# Designing a minibinder for an N-acetyltransferase domain

The target is an N-acetyltransferase domain-containing protein from Pseudomonadota. Its binding site is a surface of strands and flanking loops, where hydrophobic side chains lie among charged ones. The starting binder, 82 residues long, meets it mainly with its second helix, with further contacts from its first helix and second strand.

Target sequence: MIDIRPARFDDYPRIISYDVFLGDRRLDIQRGELYVCDTENSSAVGYMKITRNQFLDWPLLAALCVDTKFRRRGFGTALLNHAQGLETAIRMYLSTETGNKAMLRLLEKAGAQRIGYLDKLNLNDERELFFRLK

Starting binder: GTLIYREGGRRVVAVDTTMPDVKETATKIGEQMGKNPEVEVIFKENSVIFSVESNPEDEEYLIIVLIYLPKLYERLRRKYGQ

Computed backbone of the complex, before any changes:
């Protein structure tokens, strides 16, 4: 059973053991922007960050990260589905690089719509793809 | 920073480009977004200004700008140790 809940400050040491994103997860927790997923035997094995009311009133899925030890077990999908159920707004957005195959597979499975791209901005000239989740 | 406002029935995103790395990136974004007829882009010395008609479908173009800029700022912080 995968359980998704708001993050607490005592989740922080677990999150930073696998985190790959810049920024301060403690601040994200304080702001109520961070959600974690638990298993029966392990806490906070993945997280997502949702920012609201800062981007033309549309929520943004700003980060999604799963501990490599727990990948390919449905946690990314569970986080994405939970995010869509939390928001009453009719649209939610995110972007990712073309090289992030794991995220692209999650988005395809979720039926996300590609809304655009930007070239020549990322390192190694990878294309950034932009999606609407709902 | 970045300013978001309404003016004359349009939604506007104005990007401060006083930092050279930001100016380079915002200019490239502006050149690409300006290919869309719904998007007006104005290039100034210290800003790049994006605007569309104020409606959900056209405003979606501005979301692309607003999603990408925070990612750029995080990379710049890492690069310069800020």
């Amino acid at each position: 059973m995968i359980d998704i809940r708001p993050a607490r400050f005592d989740d922080y040491p677990r999150i930073i053991s696998y985190d790959v994103f810049l920024g301060d997860r403690r601040l994200d927790i304080q702001r109520g922007e961070l959600y974690v997923c638990d298993t029966e035997n392990s806490s906070a094995v993945g997280y997502m960050k949702i920012t609201r009311n800062q981007f033309l009133d549309w929520p943004l899925l700003a980060a999604l990260c799963v501990d490599t030890k727990f990948r390919r077990r449905g946690f990314g999908t569970a986080l994405l589905n939970h995010a869509q159920g939390l928001e009453t707004a009719i649209r939610m957005y995110l972007s990712t690089e073309t090289g992030n195959k794991a995220m692209l597979r999650l988005l395809e499975k979720a039926g996300a719509q590609r809304i655009g791209y930007l070239d020549k901005l990322n390192l190694n000239d990878e294309r950034e793809l932009f999606f609407r989740l709902k | 920073g970045t300013l978001i406002y309404r003016e004359g029935g349009r939604r506007v995103v104005a990007v401060d480009t006083t930092m050279p790395d930001v100016k380079e990136t915002a200019t490239k974004i502006g050149e690409q977004m300006g290919k869309n007829p719904e998007v007006e882009v104005i290039f100034k010395e210290n800003s790049v200004i994006f605007s569309v008609e104020s409606n959900p479908e056209d405003e979606e173009y501005l979301i692309i700008v607003l999603i990408y800029l925070p990612k750029l700022y995080e990379r710049l912080r890492r690069k310069y140790g800020q």

All structures and binding effects here are computed, not measured. Each mutant is made from the best design so far, called the incumbent, and compared with it. Changes are always in the binder.

## The second helix and the target's strands

Q: Binder E57, in the second helix, only grazes target R91. Briefly, how is E57→D predicted to affect binding?

A: It boosts predicted binding, and the mutant becomes the incumbent. D57 forms a salt bridge with R91, perhaps because the shorter side chain places its charge better. Elsewhere, binder I64 and R75 gain contact with target I115 and L123 respectively, while binder K71 loses a hydrogen bond to the backbone of target S95.

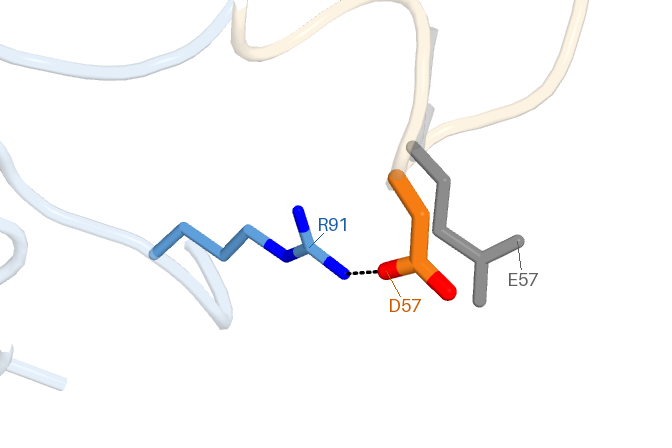
E57→D beside target R91, with the old side chain in gray, the new one in orange and target residues in blue. Throughout, dashed lines are the polar contacts of just the one model drawn; the text follows the consensus of the predictions, so the two can differ.

Q: In the same helix, binder D57 pairs with target R91, and binder R75 rests against target L123. With D57→I and R75→L, would the modelled complex be more or less stable?

A: Far less stable, with no reliable placement of the binder. Isoleucine cannot form the salt bridge, and leucine removes a charge farther along the helix, but neither change is tested alone, so the cause is uncertain.

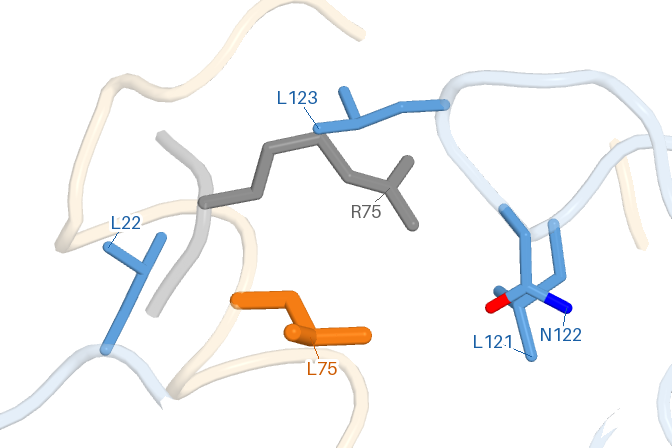
R75→L with target L22, L121, N122 and L123.

Q: Binder L76, late in the second helix, has no lasting contact with the target. Where should L76→E rank against the incumbent in predicted binding?

A: Far below it, and the binder's position becomes uncertain. Target contacts do not explain this. The leucine may support the binder's own fold, a role a charged side chain would fill poorly.

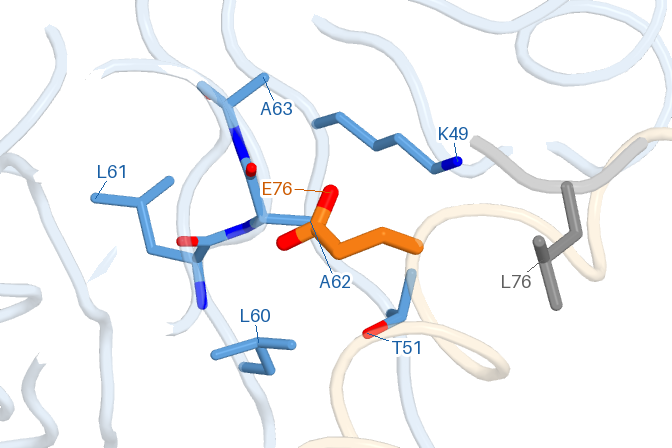
L76→E laid onto the earlier design's pose, with target K49, T51 and L60 to A63.

Q: Binder I64, midway along the second helix, nestles against target I115, L118 and F130. Is I64→E likely to hurt the interaction?

A: Yes, it is predicted to hurt badly, and no convincing complex emerges. Burying a carboxylate on this hydrophobic patch would probably mean shedding water with no charged partner to compensate.

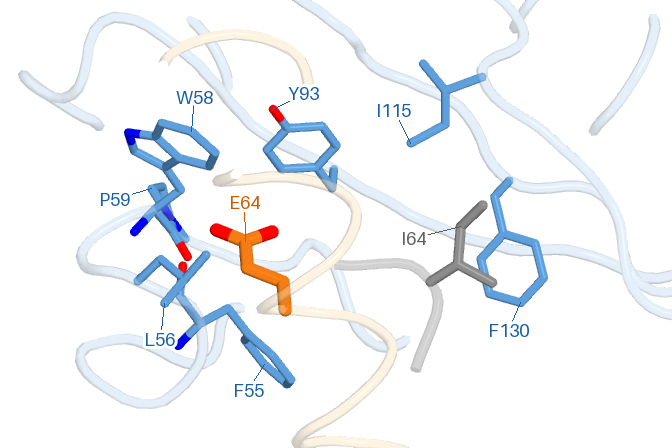
I64→E laid onto the earlier design's pose, with target residues including Y93, I115 and F130.

Q: Early in that helix, binder E59 brushes target L56 and W58. Binder E60 makes salt bridges with target R91 and R132, hydrogen bonds to Y93, and lies against Y93 and I115. What affinity change is expected from E59→D with E60→N?

A: A large predicted decrease, with no dependable binding geometry. Asparagine cannot keep the salt bridges, and both new residues favor helices less than glutamate does. This mutant cannot separate those possibilities.

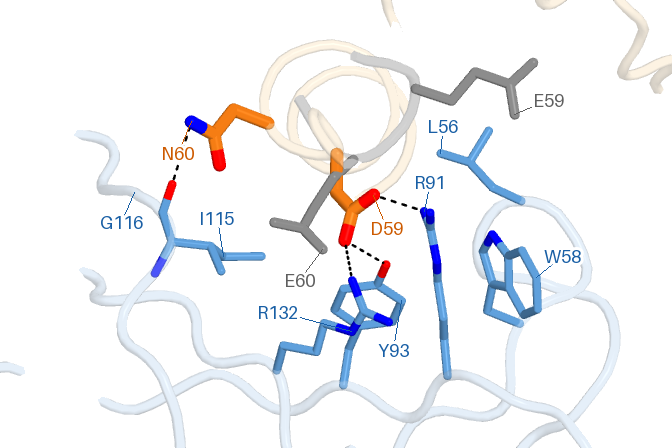
E59→D and E60→N with target residues including L56, W58, R91, Y93 and R132.

Q: Binder E59 has only that glancing contact with target L56 and W58. True or false: E59→Q alone changes predicted binding very little.

A: False; predicted binding deteriorates sharply, and the binder cannot be placed with confidence. Glutamine keeps the size and drops the charge, and such faint contacts do not account for the loss. Position 59 is evidently sensitive, so the previous result cannot simply be blamed on E60→N.

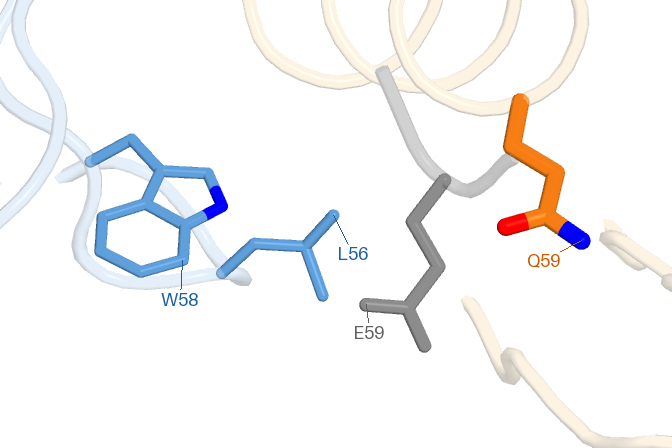
E59→Q beside target L56 and W58.

Q: Binder P56, near the start of the second helix, leans on target W58, and its backbone hydrogen bonds to target R91. What is P56→Y predicted to do to binding?

A: It erodes predicted binding severely, leaving no trustworthy pose. Proline restricts the backbone and often suits the start of a helix, which may matter in this design, but the contacts do not establish a cause.

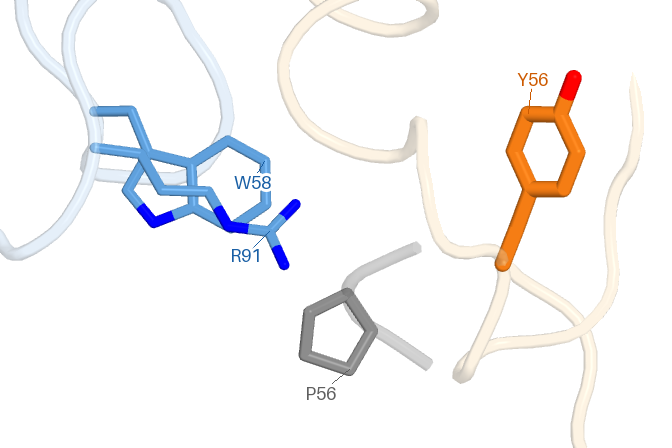
P56→Y laid onto the earlier design's pose, with target W58 and R91.

## The N-terminal loop and the second helix

Q: Binder I4, in a loop near the N-terminus, skims target Q54 and L56. Would I4→P make the modelled complex more or less stable?

A: More stable, and this mutant takes over as incumbent, keeping D57. P4 now packs against target L56. Its ring suits a hydrophobic neighbor and may also steady the binder's loop.

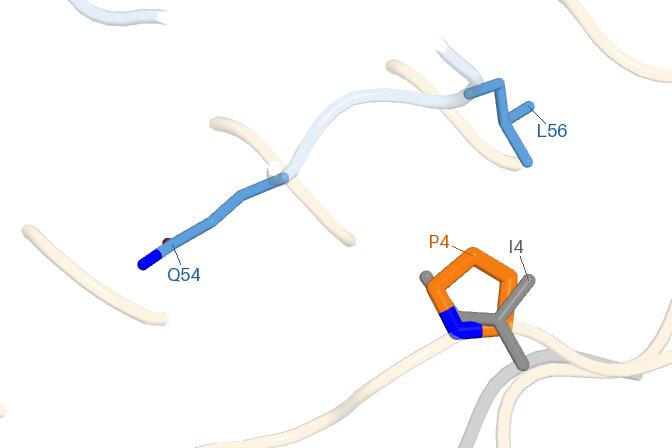
I4→P beside target Q54 and L56.

Q: Binder I64 still sits on target I115, L118 and F130. How should I64→L rank against the incumbent in predicted binding?

A: Far below it, with no well-defined complex. Leucine is as large as isoleucine and similarly hydrophobic, but branches one carbon farther from the backbone. Together with the glutamate result, this suggests that the patch demands a particular shape as well as a nonpolar side chain.

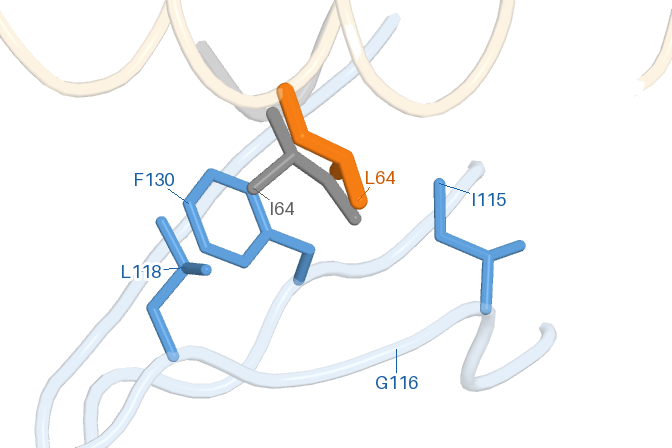
I64→L with target I115, G116, L118 and F130.

Q: Binder R77, toward the end of the second helix, makes no consistent target contact. Could you say whether R77→F is likely to hurt the interaction?

A: Yes, the predicted harm is large, and the binder finds no settled position. There is no lost contact to explain it. Trading a charged side chain for an aromatic one might disturb the binder itself.

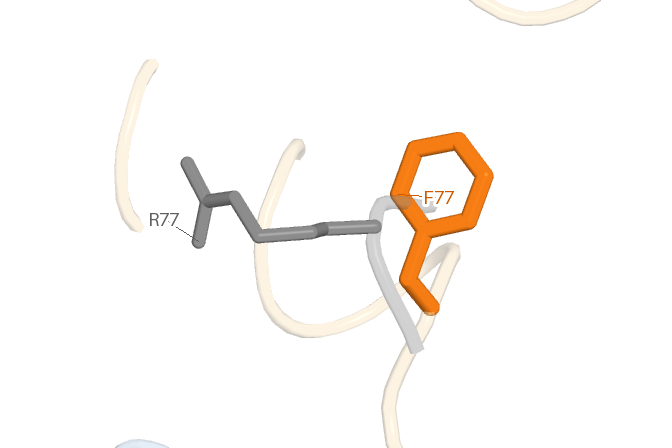
R77→F laid onto the earlier design's pose, with no target residue near enough to draw.

Q: In the second helix, binder P70 has no regular partner on the target, and binder K71 only lightly touches target A62, S95 and E128. What is the expected affinity change for P70→Y with K71→R?

A: A predicted increase, so both join D57 and P4 in the incumbent. Y70 hydrogen bonds to target K49 and T51 and lies against T51, F55 and L60. R71 hydrogen bonds to the backbones of target A62 and S95 and to the S95 side chain, and forms a salt bridge with E128. Binder E74 leaves target L22 for a salt bridge with K49, while binder R75 loses a hydrogen bond to the backbone of target L121.

Tyrosine's ring and hydroxyl seem suited to this mixed surface, and arginine can reach several acceptors at once. Removing a proline from within the helix may also help. The credit belongs to the pair, since neither change is isolated.

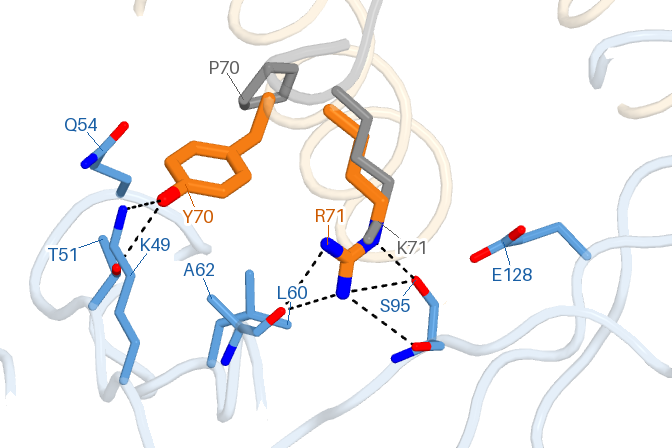
P70→Y and K71→R with target residues including K49, T51, L60, A62, S95 and E128.

## The rim and center of the interface

Q: Binder R11, on the second strand, rests on target L56, and the backbone of binder P56 hydrogen bonds to target R91. True or false: R11→I with P56→W changes predicted binding very little.

A: True, and the incumbent stays. I11 keeps the L56 contact, while W56 keeps the backbone bond and packs against target I90 and R91. Binder I64 gains contact with target G116, but binder D57 loses its salt bridge, so gains and losses may cancel. The earlier tyrosine result therefore cannot mean that position 56 always needs proline or excludes bulk, though the rest of the binder differs here.

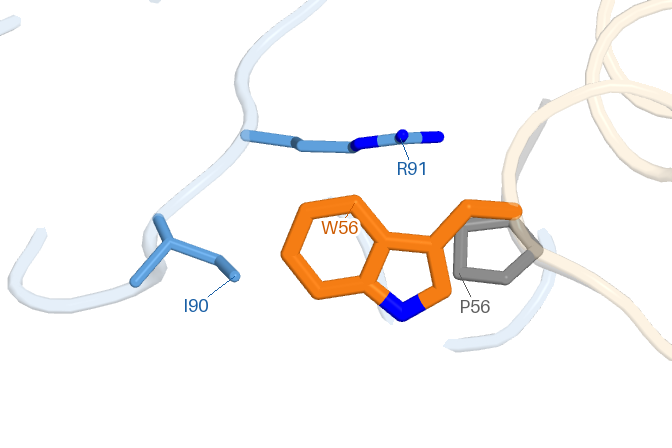
P56→W beside target I90 and R91.

Q: Binder E60 retains its salt bridges with target R91 and R132, its hydrogen bond to Y93, and its packing on Y93 and I115. Briefly, how is E60→R predicted to affect binding?

A: It leaves predicted binding about as is, and the change is not kept. R60 retains only the I115 contact. Binder D57 also loses its salt bridge, binder P56 swaps its hydrogen bond to R91 for packing, and binder I64 reaches target G116. These charge pairs appear dispensable in this incumbent. A long, helix-friendly side chain against I115 may matter more, which would also fit the result with asparagine.

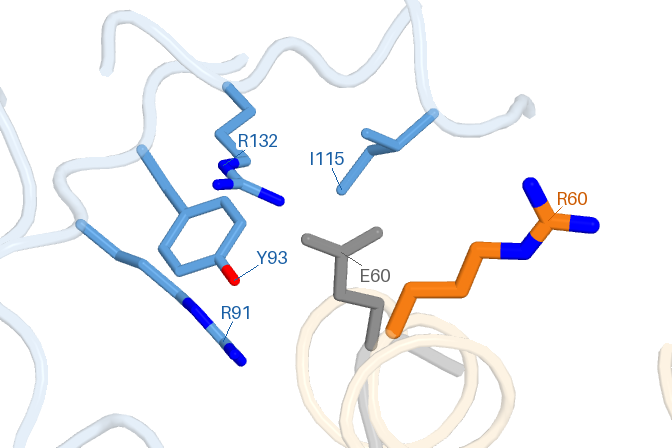
E60→R with target R91, Y93, I115 and R132.

Q: Binder Q32, in the first helix, lies against target L118 and D119 and hydrogen bonds to the D119 backbone. With Q32→N, would the modelled complex be more or less stable?

A: Less stable. N32 still touches L118 but loses D119 entirely. The amide is the same, but on a side chain one carbon shorter it probably cannot reach that backbone.

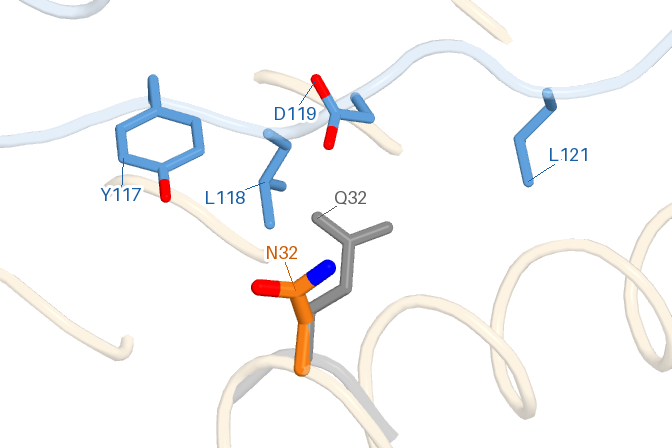
Q32→N with target Y117, L118, D119 and L121.

Q: Binder I64 remains against target I115, L118 and F130. Where should I64→R rank against the incumbent in predicted binding?

A: Far below it, with no credible docking arrangement. A long, charged side chain is presumably a poor match for this patch. Acidic, basic and similarly sized nonpolar replacements all fare badly, pointing to a close fit for isoleucine.

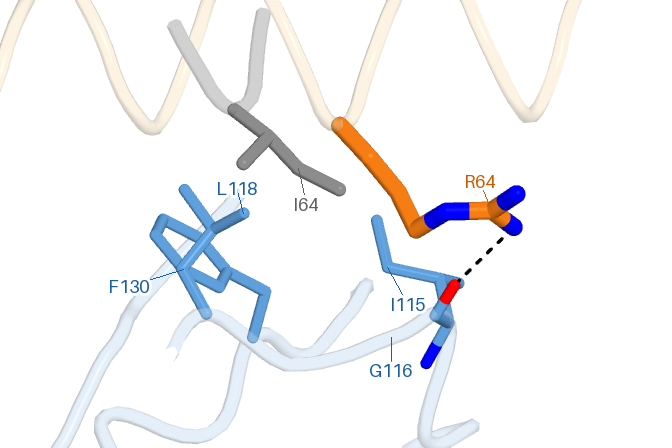
I64→R with target I115, G116, L118 and F130.

Q: Binder Q32 contacts target L118 and D119, including the D119 backbone bond, and binder I63, in the second helix, packs against target L56 and Y93. Is Q32→W with I63→T likely to hurt the interaction?

A: Yes, the predicted loss is large. W32 keeps only L118, and the smaller, more polar T63 keeps only Y93. In the first helix, binder K28 and I29 lose target L121, and binder M33 loses target L118. Binder I67 gains target Y93, but binder E59 comes close to the like-charged target D57. Tryptophan may displace the first helix while threonine weakens the hydrophobic packing, though their shares cannot be separated.

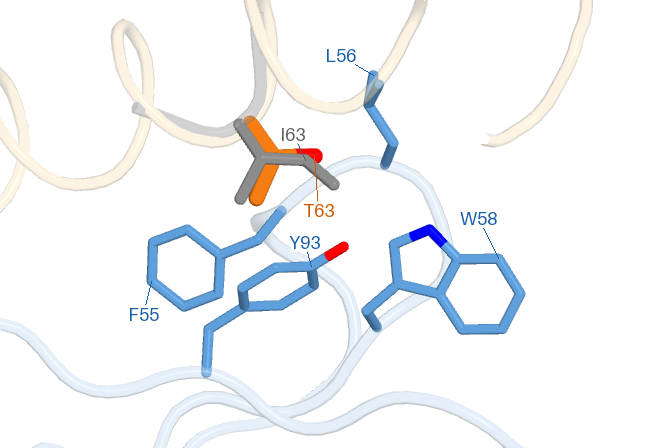
I63→T with target F55, L56, W58 and Y93.

## What the target wants from a binder

The best design carries I4→P, E57→D, P70→Y and K71→R. It is predicted to bind far better than the starting binder, and its interface is modelled with confidence.

Final binder: GTLPYREGGRRVVAVDTTMPDVKETATKIGEQMGKNPEVEVIFKENSVIFSVESNPDDEEYLIIVLIYLYRLYERLRRKYGQ

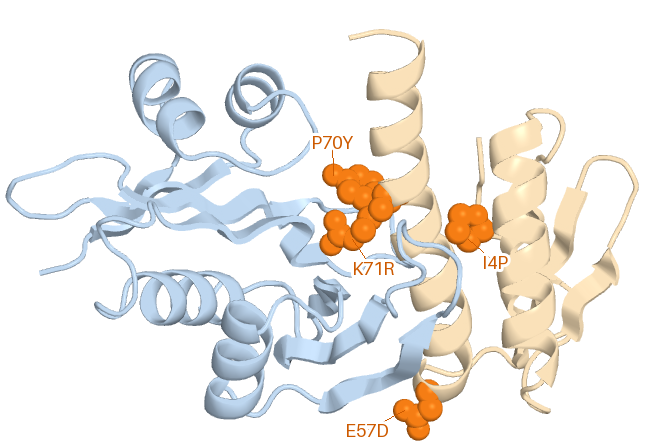
The final complex, with the target in pale blue, the binder in pale orange and the side chains that differ from the start as orange spheres.

The predictions favor a hydrophobic face on the binder's second helix, with isoleucine at 64 fitted against target I115, L118 and F130. Binder I63, L66, I67 and Y68 extend that face in the model, though none is tested alone. Farther along, the predictions favor Y70 and R71 as a pair, reaching target K49, T51, S95 and E128.

Around this center, they favor binder Q32 reaching the backbone of target D119, and binder P4 against target L56. Binder D57 is preferred to glutamate near target R91, although its salt bridge and those of binder E60 can be lost at little predicted cost.

The predictions argue against charge or altered branching at binder position 64, and against shortening Q32. They also urge caution at binder P56, E59, L76 and R77, where a single change can undo the modelled complex even when the original residue has little or no contact with the target.